The target is a protein-tyrosine-phosphatase from the Terrabacteria group, possibly a single domain of it: MANYHELIEGKVYIGGENALLEALQEQEITDVFDLRDTGTKAEGFPEHVTRHHFPIVEDEGGQEDSVQAAIQAVTAAVNDGKTVYFHCAGGRNRTGTVATGVLLELGHAANVEEAEALAKEKRPDINIKQDMRDILKGFYSSK

The starting binder is a nanobody of 113 residues: DVQLQASGGGSVQAGGSLRLSCVASQNIFSNGWVGWYRQVPGSQRERVALIVLDITAYAGSVEGRFTISRDNAKNSIYLQMNNLKPEDSAVYYCRAVSERDYWGQGTQVTVSS

Computed backbone of the complex, before any changes:
Amino acid sequence: MANYHELIEGKVYIGGENALLEALQEQEITDVFDLRDTGTKAEGFPEHVTRHHFPIVEDEGGQEDSVQAAIQAVTAAVNDGKTVYFHCAGGRNRTGTVATGVLLELGHAANVEEAEALAKEKRPDINIKQDMRDILKGFYSSK
Amino acid sequence: DVQLQASGGGSVQAGGSLRLSCVASQNIFSNGWVGWYRQVPGSQRERVALIVLDITAYAGSVEGRFTISRDNAKNSIYLQMNNLKPEDSAVYYCRAVSERDYWGQGTQVTVSS
């Protein structure tokens, strides 16, 4: 069974790297955002799908701009009418972080706490680490 | 090993213009995102401009005055700085984030009133 989830109906799918090719087979995805700090294009990656590499490094600090860039890139693709998949290795920390930001940017939630809760409803595997939560609060929270 | 070389800094009077260049030794600007940062002594390095895919973003203090651009064929990014102000004085650093996080060595910009 596939371990990827639909974050925004018909527009945004999220998961781990291990579910990428299945998501591409099952959904009309045109753009993939790879959030791993290392990693290569998967074997069997379709020629018609664009891979974007927006690495986020875990547990090192200083990732504010990397997280912001990934959120902005995904949001821009969705606003341009693209159907997207984004992933890190396990689809939990970095994927959850970007998913939370995308929900906020696209107006699906009013604050970080609500956006994270919504993202976890869609993908229970999401587990955002404190450093990433602090980054999101720095971007979006006046509360 | 990939190296970023920033250049184009210098001294200019307020209201003047400068164009910064950053050349990479390998093709690293075509995947990921790129930007310019600046730092004044005693302060943290601050973001000036980014290119994310085809979207540019600017710090509010430079919007309308600075333009970031990219030429993938030349492995280069640029920062056109117009209507310079004394508060724009800083060391400017280019950055590319793709497989790794790459930084240039910086180029000094000094704007006198």

Residues are numbered sequentially along each chain, not by an antibody scheme. All structures and binding outcomes here are computed, and none has been checked by experiment.

The site has two parts: a target strand carrying R51, H52 and H53, which runs into a loop at F54 and P55, and a neighbouring helix that presents D65, Q68, A69, A73 and A76. The binder's W33, in CDR1, spans the two, lying against target F54, D65, S66 and A69. From the framework, Y37 hydrogen-bonds to target D65, while R47 forms a salt bridge with that aspartate and a hydrogen bond to Q68. CDR2 covers the helix's alanines with V52, L53 and I55, and CDR3 meets target P55 and H53 through V97 and E99. This nanobody is our first working design, the one each new design is compared with until a better one replaces it.

We begin with E99D in CDR3, which shortens the glutamate that hydrogen-bonds to target H53. The edit is predicted to weaken affinity, so it is set aside. The variant cannot be placed reliably on the target, leaving no new contacts to read. In this setting, aspartate may be too short to keep the glutamate's bond.

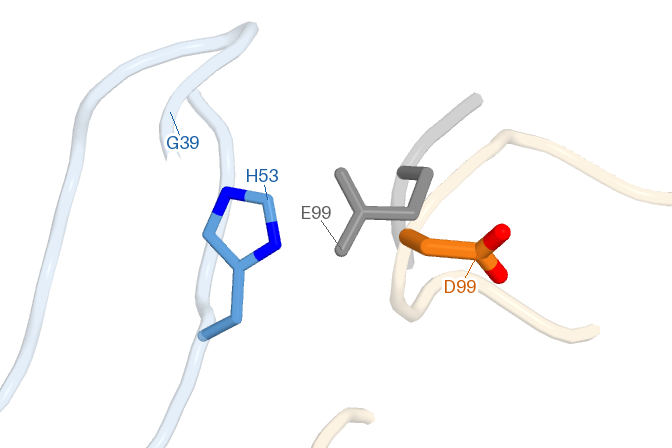
E99D beside target G39 and H53, with the old side chain in gray, the new one in orange and target residues in blue. In every panel, a dashed line is a polar contact in that particular model; the description keeps to bonds found in a majority of the models.

One position earlier, S98T adds a methyl group to a serine that only grazes target H53 and P55. This variant is thought to be less able to bind than the working design. Its position on the target is uncertain, though a side chain branched so near the backbone could disturb the shape of CDR3.

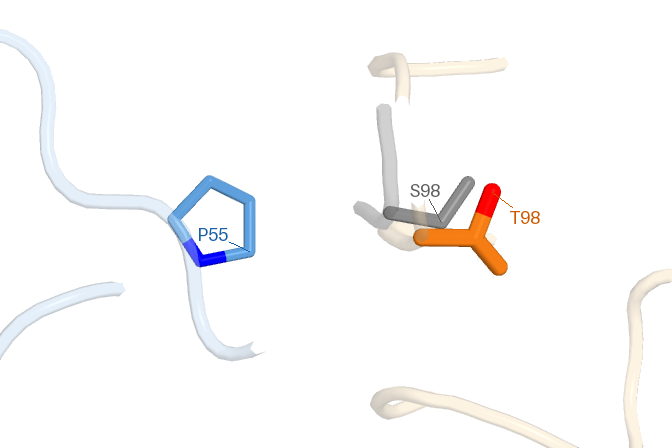
S98T with target P55.

The next design, G32R+L53Y+V97G, changes all three CDRs. G32 sits at the fringe of target H53 and F54, L53 rests against F33, F54 and A73, and V97 lies on P55. Carrying these edits, the nanobody is probably a weaker binder than the working design. No dependable model of the complex emerges. Arginine may crowd the strand and glycine may uncover the proline, but the blame cannot be assigned to any one edit.

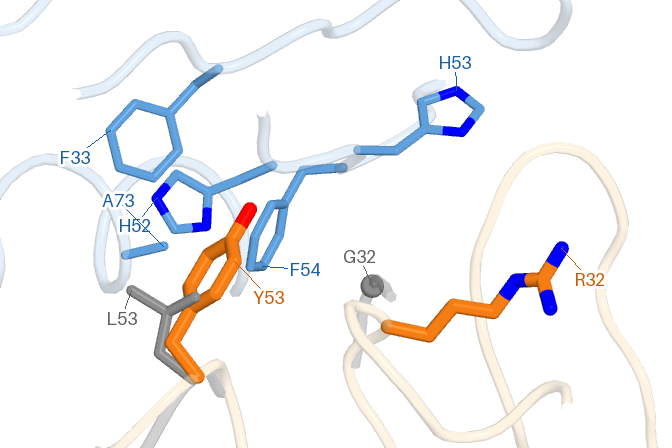
L53Y and G32R overlaid on the working design's pose, with target F33, H52, H53, F54 and A73.

In CDR1, N31H puts a ring in place of an asparagine that lightly brushes target R51, H52 and H53. With it, the binder is expected to bind worse than the working design. The new contacts are unresolved. A bulkier histidine may fit poorly along a strand already lined with an arginine and two histidines.

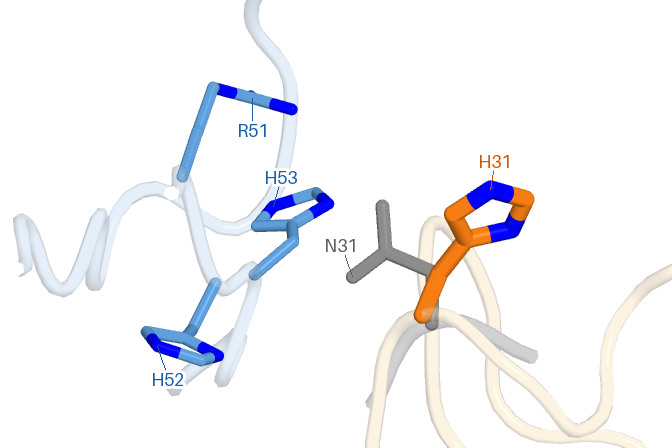
N31H alongside target R51, H52 and H53.

G32L gives a branched hydrophobic side chain to the glycine at the edge of target H53 and F54. Predicted binding trails that of the working design, and the model settles on no clear arrangement. Sparse contact around a glycine need not mean spare room: the backbone may pass close to the target, or bend in a way other residues resist.

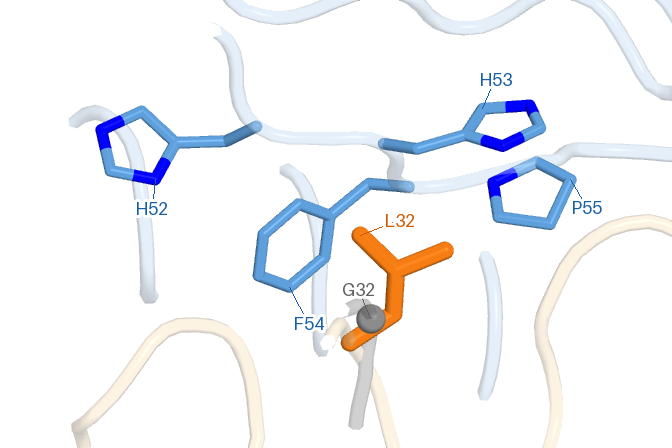
G32L superimposed on the working design's pose, near target H52, H53, F54 and P55.

G32M places a flexible, unbranched chain at the same spot beside target H53 and F54. The edit lowers computed affinity, again without a trustworthy placement. Since flexibility does not help, the trouble may lie in having a sizeable side chain here at all.

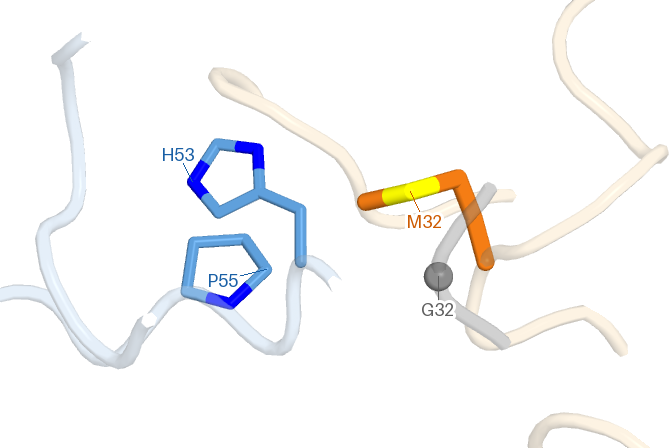
G32M set onto the working design's pose, with target H53 and P55.

Now consider D54T+A57L+E99D. Neither D54 nor A57, both in CDR2, has a lasting contact with the target, while E99 makes its hydrogen bond to target H53. The variant is predicted to be far better able to bind, and it becomes the working design with all three edits.

T54 still makes no consistent contact, L57 just reaches target Q68 and Q72, and D99 skims D37 and H53. Such light contacts do not explain so large a gain. Leucine may extend coverage of the helix, or losing the charge at 54 may suit CDR2. E99D was unfavorable alone, which suggests that the CDR2 edits either supply the benefit or change how the aspartate fits.

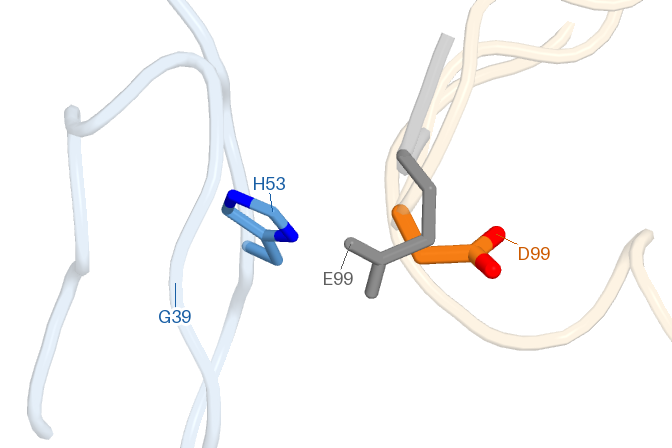
The E99D edit of this design, with target G39 and H53.

On this new background comes L53Y alone, replacing the leucine that lies against target F33, F54 and A73. The nanobody is now predicted to be a much stronger binder than the working design, and Y53 is carried forward. The tyrosine keeps target F33 and A73, gives up F54, and adds H52, A76 and A77. Alanines leave a shallow surface on a helix, which a broad ring probably covers better than leucine does. This same edit was part of an earlier losing trio, so a poor combination can hide a useful member.

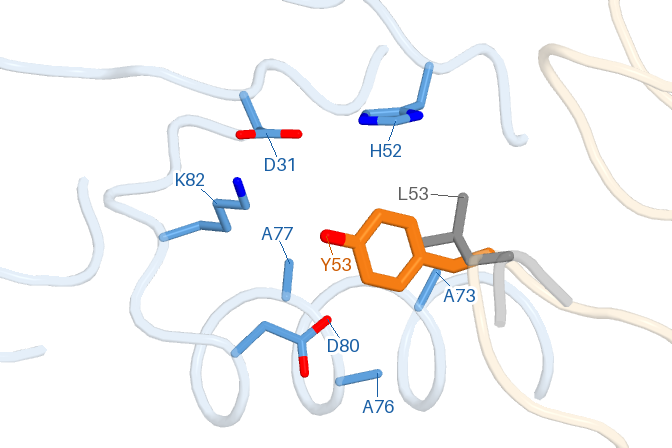
L53Y among target D31, H52, A73, A76, A77, D80 and K82.

G32W brings the largest side chain to the CDR1 glycine bordering target H53 and F54. In the prediction, this design binds far worse than the working design. It has no well-defined position on the target, but the result agrees with leucine and methionine: position 32 appears to have no tolerance for bulk.

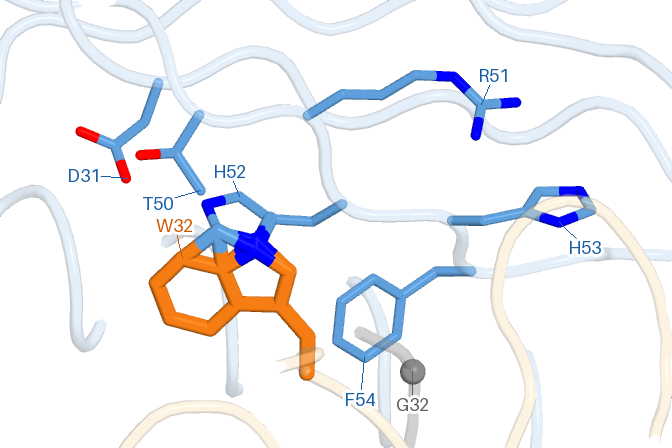
G32W with target D31 and the stretch from T50 to F54.

Back in CDR2, I55W replaces the isoleucine resting on target A76. Modelled binding falls far behind that of the working design. The tryptophan lies against target Q72 instead. It seems too large for the isoleucine's place, and trades a compact nonpolar contact for one with a flexible polar side chain.

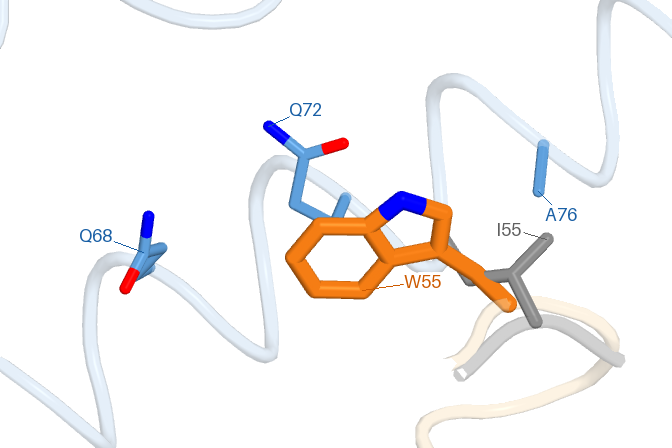
I55W beside target Q68, Q72 and A76.

At the base of CDR3, R95L exchanges an arginine in marginal contact with target D65 for leucine. The edit is predicted to weaken affinity greatly, and the bound arrangement is left uncertain. A positive charge can attract an aspartate without close contact, and the arginine may also support nearby binder side chains. Leucine could forfeit either role.

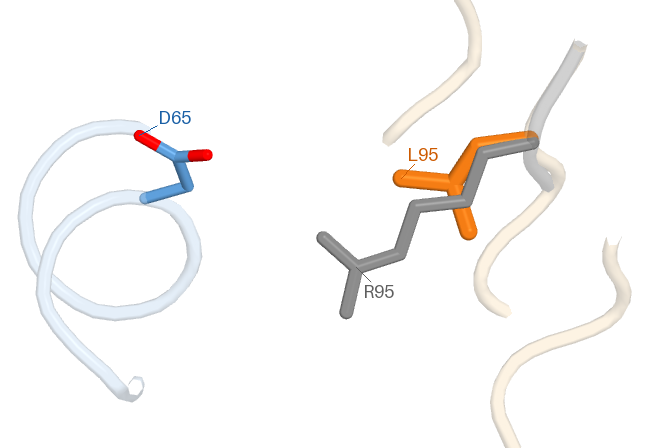
R95L overlaid on the working design's pose, with target D65.

L57W enlarges the CDR2 leucine that just reaches target Q68 and Q72. The variant is expected to be much less able to bind. No convincing complex is obtained, so we can only infer that the rigid indole is too large to lie beside these glutamines.

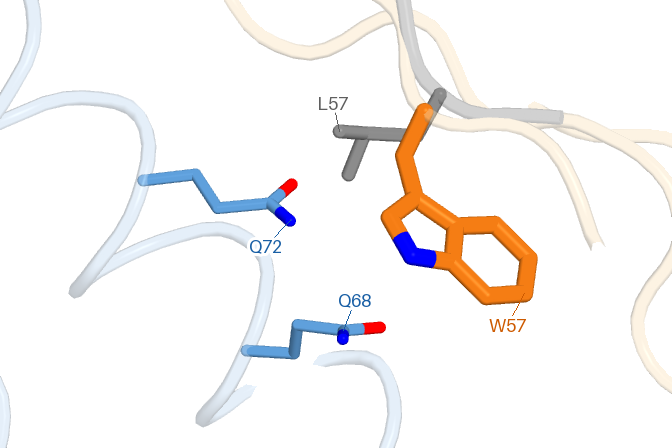
L57W next to target Q68 and Q72.

L57V goes the other way in size, shortening the same leucine beside target Q68 and Q72. Carrying it, the nanobody is predicted to be a far weaker binder than the working design. Valine keeps a faint contact with Q72 and loses Q68, a small difference for so large a drop. Taken with tryptophan, it suggests that position 57 needs leucine's reach without much more bulk.

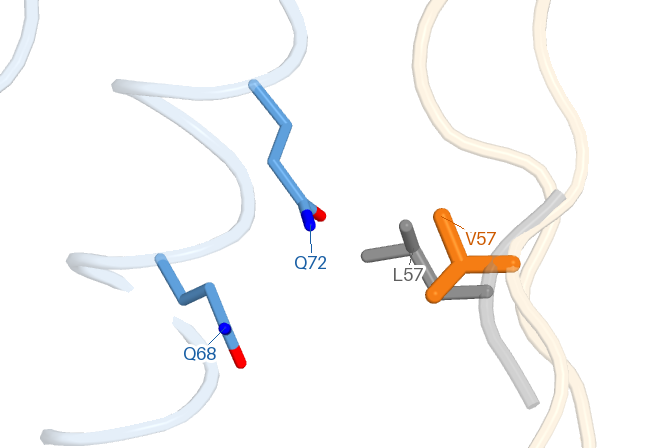
L57V next to target Q68 and Q72.

N31P+G32R+D99S alters the residues around target H53. In the working design, the backbone of N31 hydrogen-bonds to that of H53, G32 lightly meets H53 and F54, and D99 has a backbone hydrogen bond with H53. With these edits, the binder is computed to bind far worse, and its contacts cannot be established. Proline lacks a backbone NH and restricts the chain's shape, arginine adds bulk at 32, and serine removes a charge. Any of these could contribute.

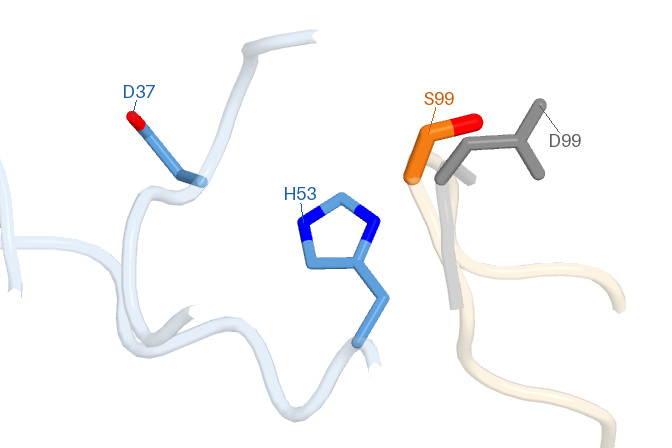
D99S superimposed on the working design's pose, with target D37 and H53.

V97L lengthens the CDR3 valine that sits against target P55. Predicted binding lags far behind that of the working design, with no reliable placement. Both residues are hydrophobic, so shape is the likely issue: the longer leucine may push CDR3 away from the target loop.

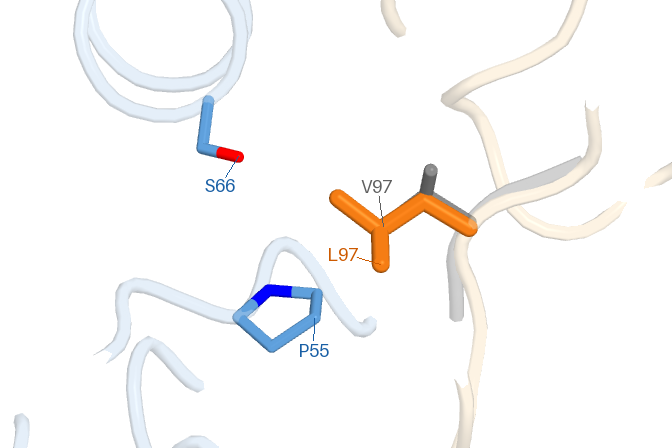
V97L set onto the working design's pose, near target P55 and S66.

V52A trims a CDR2 valine that now lies against target F54, A69, Q72 and A73. The edit improves predicted affinity and joins the working design. Alanine retains only F54 and A69, but elsewhere the binder's Y53 gains a hydrogen bond to target D80, and L57 settles firmly against Q68. The smaller side chain probably lets CDR2 seat itself better on the helix, a reminder to inspect the neighbours of any edit.

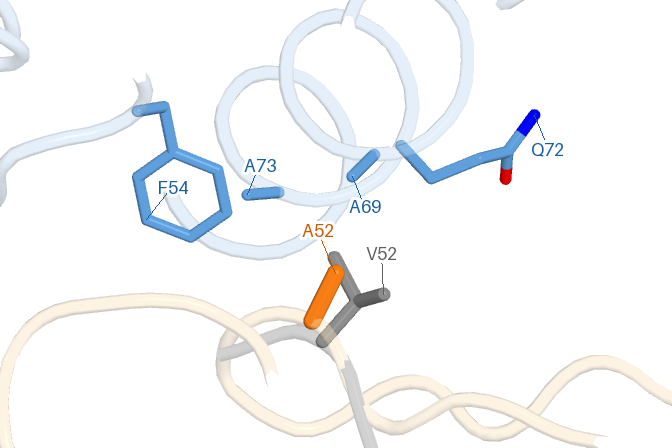
V52A with target F54, A69, Q72 and A73.

The best design overall carries V52A+L53Y+D54T+A57L+E99D: DVQLQASGGGSVQAGGSLRLSCVASQNIFSNGWVGWYRQVPGSQRERVALIAYTITLYAGSVEGRFTISRDNAKNSIYLQMNNLKPEDSAVYYCRAVSDRDYWGQGTQVTVSS

Its interface is modelled with confidence, and it is predicted to bind far better than the starting nanobody.

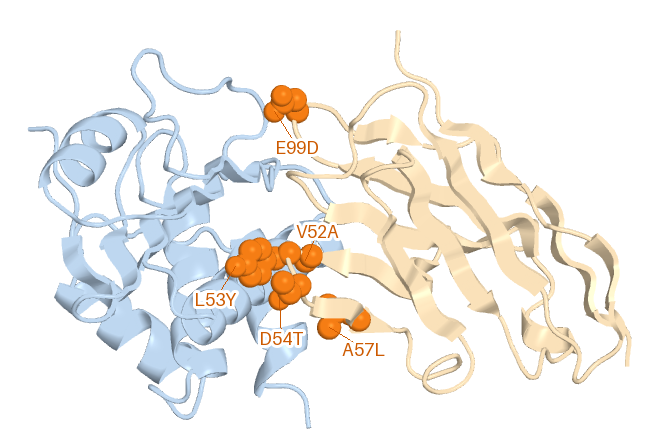
The whole final complex, with the target in pale blue, the binder in pale orange and side chains that differ from the start as orange spheres.

Along the target helix, the predictions favor a largely nonpolar CDR2 with closely matched sizes. That means a small alanine at 52, a tyrosine at 53 that covers target A73, A76 and A77 and bonds to D80, an isoleucine at 55 on A76, and a leucine at 57 reaching Q68. The binder's W33 and L50 add packing around target A69, while Y37 and R47 give D65 polar partners, although these four were never varied. T54 and D99 were adopted together with L57, so their separate value in this design is unknown.

Along the strand and loop, the predictions favor a close backbone approach: binder N31, S98 and D99 make backbone hydrogen bonds with target H53, glycine stays at 32, and a compact valine at 97 meets P55. They argue against bulk at 32, tryptophan at 55 or 57, valine at 57, and replacing the arginine at 95 with leucine. Even modest enlargements at 31, 97 and 98 are disfavored, so the side chains at these positions are best kept small.